Engineer: The target is a bacterial DUF4279 domain-containing protein: MSKWSRRRPPHGQRSNRSAQRPATRRLVAVLRVALQRWPHIMSAQSCGSAASLRFCGDDLDPDELTRLLGCQTTKSERKGEEIVDKGTGNKRTARSGGWRLSAERREPGDFDAQISEIFDRLTDDLNIWQDLTSRFRADVFCGLFMEEGNEGISLSNETLQKLAERGLTIAFDIYDGSDA

The starting nanobody, numbered sequentially along its chain, is: QVQLQESGGGLVQAGGSLRLSCAASGRDISTLIMGWYRQAPGKEREFVATIFPLGLTKYADSVKGRFTISRDNAKNTVYLQMNSLKPEDTAVYYCAAFAWEEDDDTDFGRFYNYWGQGTQVTVSS

Predicted complex (target, then binder):
Amino acid sequence: MSKWSRRRPPHGQRSNRSAQRPATRRLVAVLRVALQRWPHIMSAQSCGSAASLRFCGDDLDPDELTRLLGCQTTKSERKGEEIVDKGTGNKRTARSGGWRLSAERREPGDFDAQISEIFDRLTDDLNIWQDLTSRFRADVFCGLFMEEGNEGISLSNETLQKLAERGLTIAFDIYDGSDA
Amino acid sequence: QVQLQESGGGLVQAGGSLRLSCAASGRDISTLIMGWYRQAPGKEREFVATIFPLGLTKYADSVKGRFTISRDNAKNTVYLQMNSLKPEDTAVYYCAAFAWEEDDDTDFGRFYNYWGQGTQVTVSS
């Protein structure tokens, strides 16, 4: 997800879902643990987690990224490409190029393991990473579904170093299932 | 698109049992986070139970040990077995499905939720 926070007041009335979201999201406890900088078994990961590496850009050629990164994409598109939704048959035109590689889901969640899984499949050549992340928007998307507030997550020093040396940001999409 | 149909609600005496069913269509539930929620009169909707794609389950404290969420991927159906029911369990029970998936023409993906219509459970003293 390339969009940043879905925080209040979320004046985009997102109504492609039938039920109303509660007015408040509980994010406070999740962020506190990340500031400690110690290895940790992530307690917020008692839920399910998802992680994906994402690149986006108007001039993005998915075949180039596959060659340079050394791994097949989970999903990609070129700007202007007609995309057909497999479930509905609906068509849209891609507004930008995209390349995504998703880790296997984890239960309980484990972002360090998922990010390591992604990078283990890809080149270690930091010159390639610096080239690509200078040309395209790039991040690691981290999705978390929480049923209990007041849990935290952490990322290891190793994970943070790998993100930084590759020029990657990290993005979180934390869904509060307790207030659904 | 995911469509959810609940069934199995009704009137039961305290201490009794009910099994709720949620039949899903439009997508395999094996890749979805599935859950049960409930809303009592005058109260906000609250979390009851969740089952994740790989089988992890979570429960609200108020129902732990009494309720069990399960699923049958072959029937594309999720269940909530409710035992030792109490009058405080009286509510409309909703089935929900959750996923991160691409459907935005400007982004690769976003979080989606889907809801059933609800089924009434009434527990009498």

Analyst: All structures and binding outcomes here are computed predictions, with no measurements behind them.

Engineer: Is this binder improved by F111→I?

Analyst: It is predicted to be. In CDR3, isoleucine keeps phenylalanine's packing against target F145 and Y175. The pose shifts, and the position's backbone hydrogen bond moves from target R17 to D173. A smaller hydrophobic side chain may fit this aromatic patch better. This candidate becomes the incumbent, the design that new changes build on.

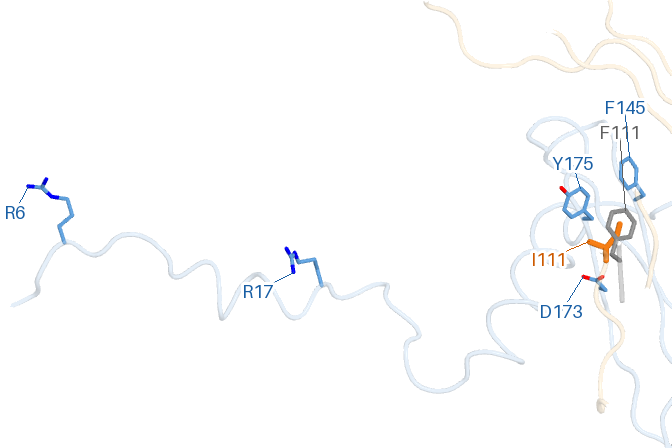
F111→I, old side chain gray and new orange, with target F145, D173 and Y175 in blue. Throughout, dashed lines are the polar contacts of just the one model drawn; only those that persist from model to model count as bonds in the text.

Engineer: What is the expected effect of K58→N?

Analyst: It is expected to enhance binding, and is kept. The CDR2 lysine hydrogen-bonds to the backbone of target S46 and touches E147. Asparagine rests against both without that bond. Binder W100 gains contact with target F145 while binder L56 loses target C47, so the benefit may be indirect.

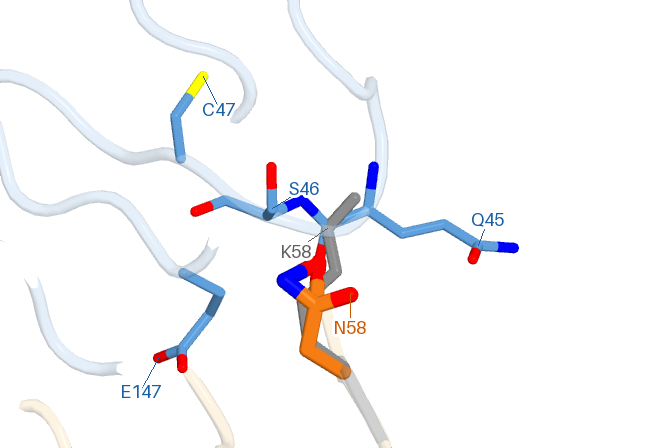
K58→N near target S46 and E147, with the old binder laid onto the new pose.

Engineer: Does binding get worse or better with P53→W?

Analyst: Far worse, the prediction says. The CDR2 proline only grazes target R105 and E107. Tryptophan reaches target G48, S49, R105 and F145, and its backbone bonds to E107. But the binder shifts, and its F47, N58 and F98 lose contacts with target E147, S46 and F145 respectively, which may outweigh the gain.

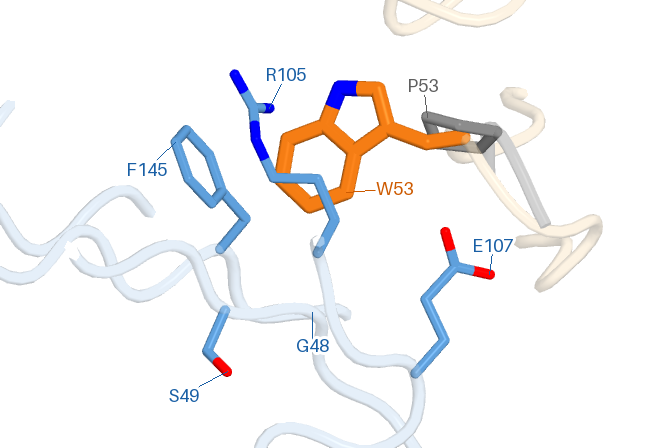
P53→W with target G48, S49, R105, E107 and F145.

Engineer: True or false: G109→W binds as tightly as the incumbent.

Analyst: False; it is predicted to bind less tightly. The CDR3 glycine hardly meets the target, whereas tryptophan lies against target A50, F141, C142 and G143. Fitting it in seems costly: the pose moves, binder W100 loses its hydrogen bond to target D173, and binder F108 leaves target A171.

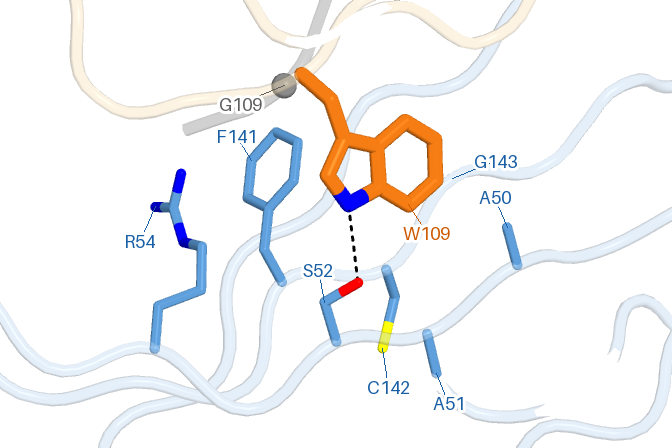
G109→W with target A50, F141, C142 and G143.

Engineer: What's the binding outcome of D107→G?

Analyst: A predicted reduction. This CDR3 position keeps its backbone hydrogen bond to target R54, so the contacts don't explain it. Lost negative charge or a looser loop might contribute.

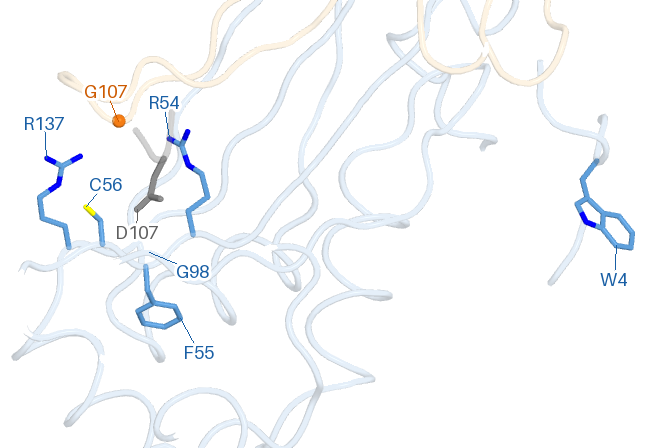
D107→G near target W4 and R54.

Engineer: Would I33→F/L56→I/D104→R/R110→Y count as affinity-maturing?

Analyst: No, predicted affinity erodes sharply. Binder 33, in CDR1, still touches target F145, binder 56 holds target E107, and the new tyrosine meets target R21. Arginine at CDR3 position 104 sits near target R92, a likely repulsion. The pose shifts, breaking hydrogen bonds from binder Y37 to target G177 and binder T50 to target E147. No single change can be blamed.

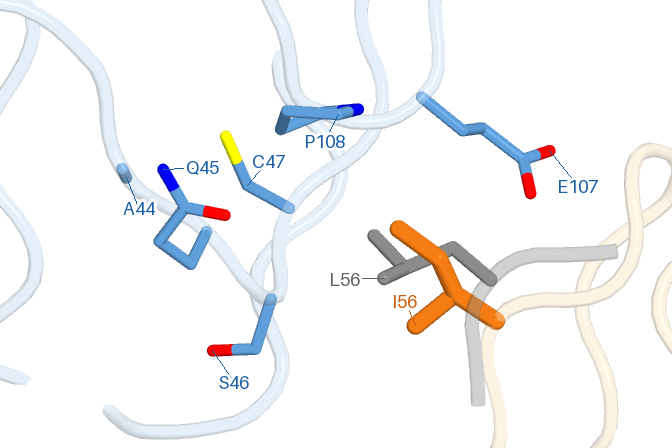
L56→I with target S46, C47 and E107.

Engineer: Is the binder improved by N113→D?

Analyst: It appears not; modelled binding worsens. The CDR3 asparagine only brushes target Y175, and aspartate hydrogen-bonds to it. However, the binder moves and its W100 loses the bond to target D173, possibly a poor exchange.

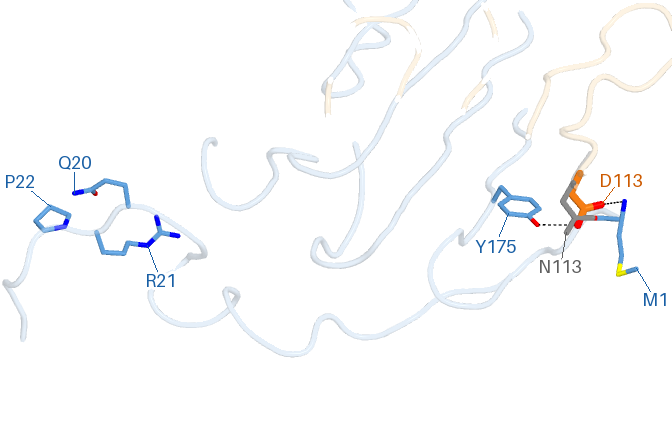
N113→D near target R21 and Y175.

Engineer: What effect should I expect from P53→W/L56→S/D107→G/G109→W?

Analyst: Binding is expected to strengthen, and all four changes carry forward. Binder W53 now covers target G48, S49, R105 and E107. Serine at 56 keeps leucine's backbone bond to target E107 and adds one through its hydroxyl. Binder W109 settles against target R54, R100 and F141, while binder G107 loses its bond to target R54.

Three of these changes each lose alone, so their effects seem to depend on context. The serine may let the tryptophans sit differently, but no candidate isolates it.

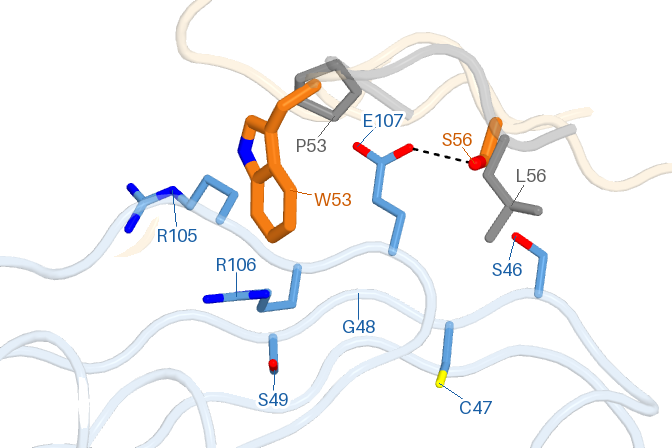
L56→S and P53→W with target G48, S49, R105 and E107.

Engineer: Is binding worse or better with E102→D/Y112→K?

Analyst: Better, by prediction, making this the incumbent. Both changes are in CDR3. Aspartate preserves glutamate's salt bridge to target R100, and neither residue at 112 makes lasting contact with the target. The contacts leave the gain unexplained.

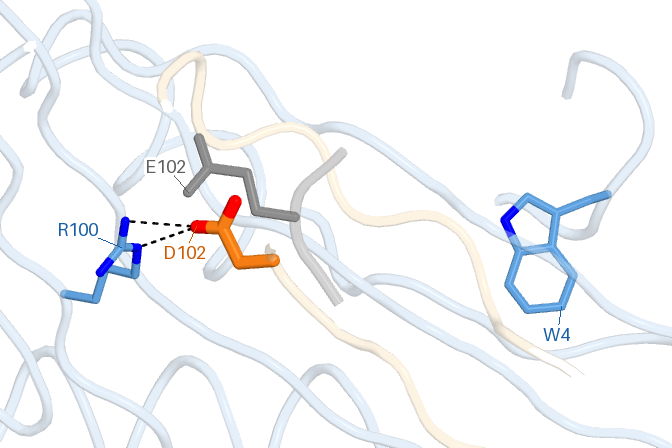
E102→D with target W4 and R100.

Engineer: True or false: T50→E/S56→T matches the incumbent's binding.

Analyst: False; computed binding is far weaker. In CDR2, T50 hydrogen-bonds to target E147, and glutamate replaces that bond with a probable repulsion between acids. Threonine at 56 retains the hydrogen bonds to target E107. The shifted pose gains CDR3 salt bridges but loses packing from binder Y37, F47 and W53. The glutamate is the likelier cause, though it isn't tested alone.

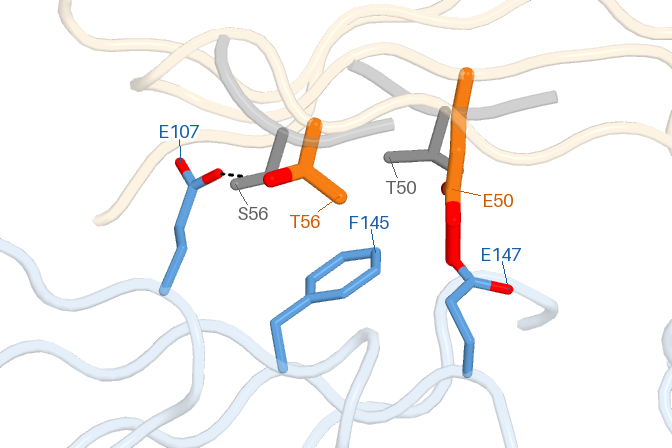
S56→T and T50→E with target E107, F145 and E147.

Engineer: What does N113→W do to binding?

Analyst: It brings a large predicted reduction. In this incumbent, N113 hydrogen-bonds to target Y175. Tryptophan instead leans on target Y175 and A180, and its bulk may be what displaces the binder. Hydrogen bonds from binder T50 to target E147 and binder W100 to target D173 vanish, and added salt bridges to target K75, R92 and R95 apparently don't compensate.

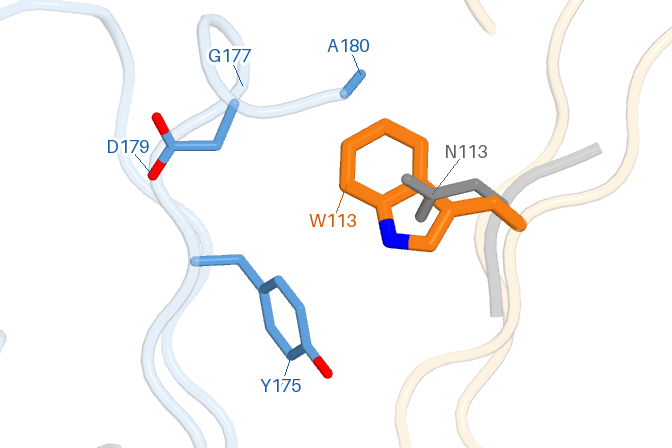
N113→W with target Y175 and A180.

Engineer: Would L54→Y/W100→Y/T106→W/W109→Y mature affinity?

Analyst: No, predicted affinity falls steeply. The candidate cannot be placed reliably, so its contacts are unknown. In the incumbent, L54 holds target E107 and T106 has no stable partner. Binder W100 spans target A50, F141 and G143 through F145 and bonds to D173, while binder W109 meets target S52, R100 and F141. Tyrosines may cover that surface less well, but the changes can't be separated.

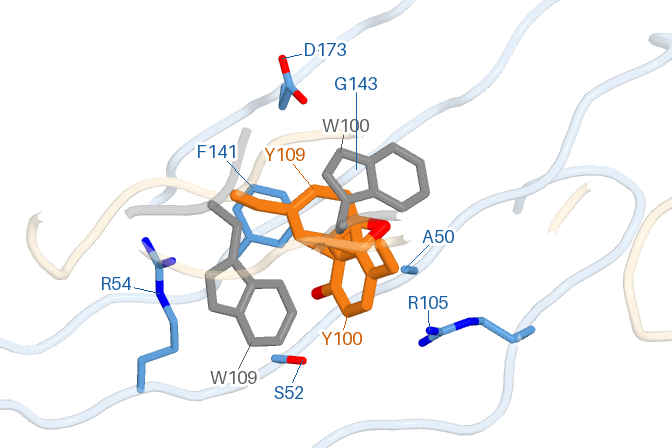
W100→Y and W109→Y, laid onto the earlier design's pose, with target A50, S52, F141 and D173.

Engineer: Does I33→R/N58→Q/D102→G/I111→F improve the binder?

Analyst: It appears not; predicted binding is much worse, with no dependable binding arrangement. The changes put a charge where binder I33 touches target F145, lengthen the side chain beside target E147, remove the acid paired with target R100, and undo F111→I. Any of them could contribute.

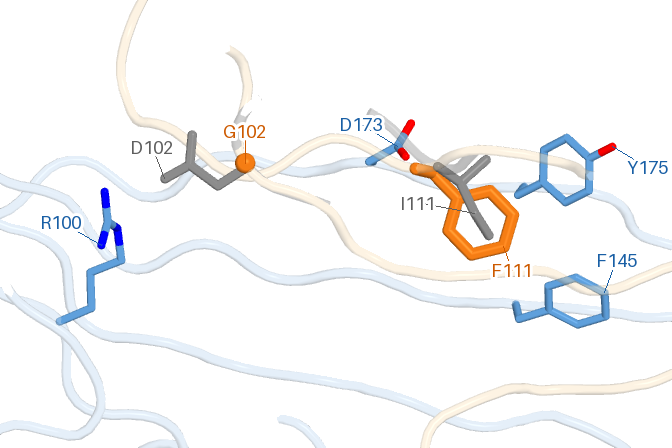
I111→F and D102→G, overlaid on the earlier design's pose, with target R100, F145, D173 and Y175.

Engineer: Briefly, what is the expected effect of L54→H/G55→R/F108→Q/W109→D?

Analyst: Essentially none is expected, so the incumbent stays. Histidine at 54 keeps the contacts with target E107 and bonds to the backbone of target R105. Binder positions 55 and 108 remain marginal. Aspartate at 109 still touches target F141 and forms salt bridges with target R54 and R100, so charge pairing may substitute for tryptophan's packing. The pose shifts, and gains and losses seem to balance.

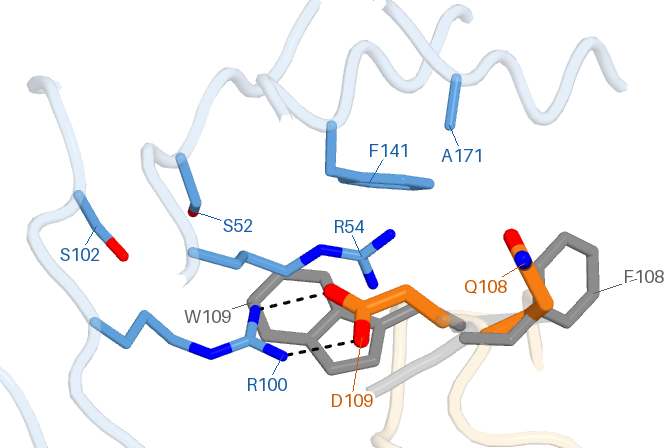
W109→D and F108→Q with target R54, R100, F141 and A171.

Engineer: Does binding get worse or better with N58→G/I111→Q?

Analyst: Much worse, as modelled. Glycine nearly loses touch with target E147. Glutamine keeps target Y175 but gives up isoleucine's contact with F145 and backbone bond to D173. The binder moves, and its T50 stops bonding to target E147. A polar residue may suit the aromatic patch poorly, though either change could be responsible.

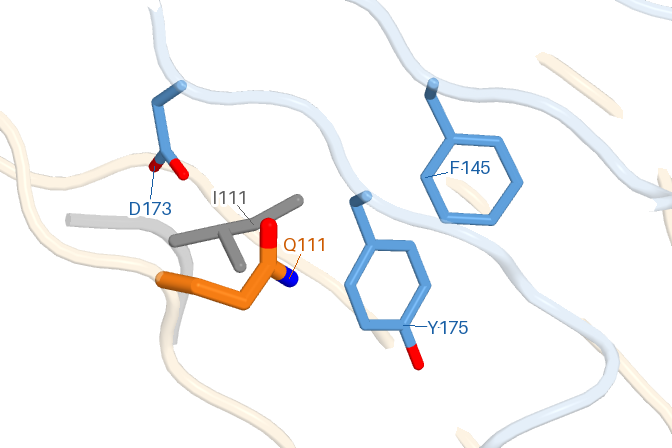
I111→Q with target F145, D173 and Y175.

Engineer: True or false: T50→Y/F52→M/S56→L/F98→A binds as tightly as the incumbent.

Analyst: False; it is predicted to bind far less tightly. Tyrosine adds packing but forfeits threonine's hydrogen bond to target E147. Methionine, also in CDR2, loses phenylalanine's contacts with target G48 and E147, and leucine lacks serine's side-chain bond to target E107. In CDR3, alanine retains target Y175 but no longer reaches F145 or A180. The pose shifts too, and the damage may be shared.

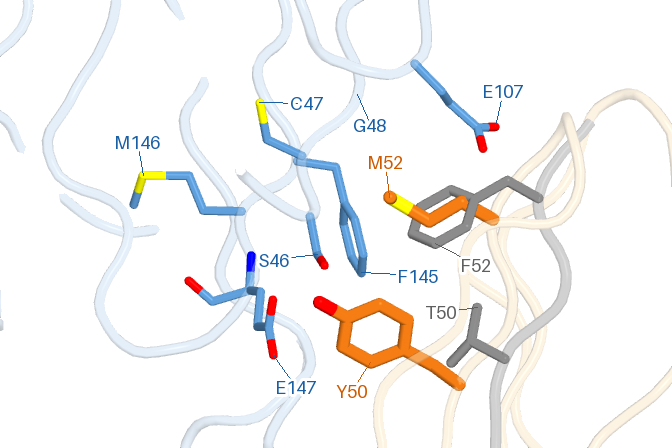
F52→M and T50→Y with target G48, E107, F145 and E147.

Engineer: What's the outcome of W53→N/N58→R/D105→V/N113→V?

Analyst: A large drop in predicted binding, with no trustworthy pose to inspect. The changes remove the ring lying on target G48 and S49 and put a long, charged side chain at the position facing target E147. In CDR3, valines cannot reproduce binder D105's salt bridge to target R92 or binder N113's hydrogen bond to target Y175. Which matters most is unresolved.

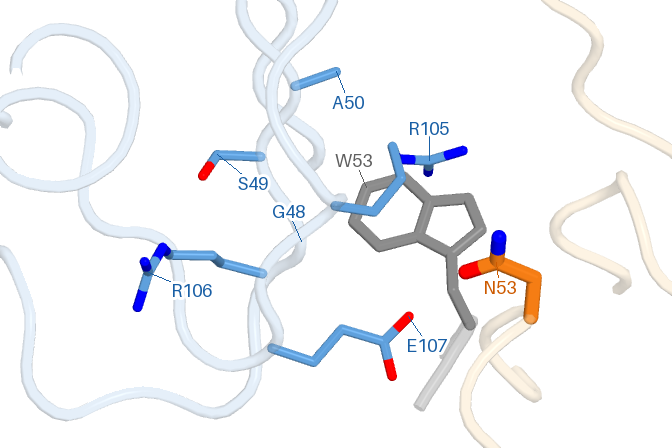
W53→N with target G48, S49, R105 and E107.

Engineer: Which design is best overall?

Analyst: The incumbent carrying P53→W/L56→S/K58→N/E102→D/D107→G/G109→W/F111→I/Y112→K. It is predicted to bind far better than the starting nanobody, with a confidently modelled interface. Its sequence is: QVQLQESGGGLVQAGGSLRLSCAASGRDISTLIMGWYRQAPGKEREFVATIFWLGSTNYADSVKGRFTISRDNAKNTVYLQMNSLKPEDTAVYYCAAFAWEDDDDTGFWRIKNYWGQGTQVTVSS

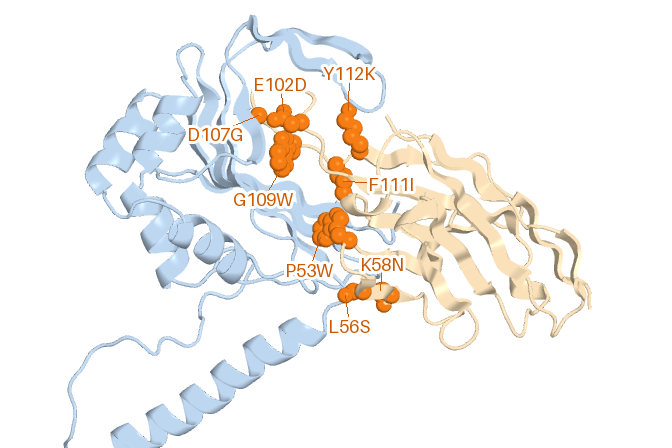
The final complex, target pale blue and binder pale orange, with side chains that differ from the start as orange spheres.

Engineer: What does this target want from a binder?

Analyst: The predictions favor hydrophobic cover over the target strands bearing F141, F145 and Y175, supplied by binder I33, F52, F98, W100 and I111. Single changes support isoleucine over phenylalanine at 111 and, beside target E147, asparagine over lysine at 58.

They also favor small hydrogen-bonding side chains at polar partners: binder T50 for target E147, binder S56 and the CDR2 backbone for target E107, and binder N113 for target Y175. Acidic binder D102 and D105 complement target R100 and R92. Tryptophans at binder 53 and 109 succeed only in combination with other changes, and 109 also tolerates aspartate in one combination. Many of these preferences are inferred from grouped changes.

The predictions argue against like charges beside target E147 or R92, polar replacements facing target F145, and aspartate or tryptophan at binder 113. They also caution against judging a change by the contacts it adds: candidates that lose the hydrogen bond from binder T50 to target E147, or from binder W100 to target D173, fare worse even when new contacts form.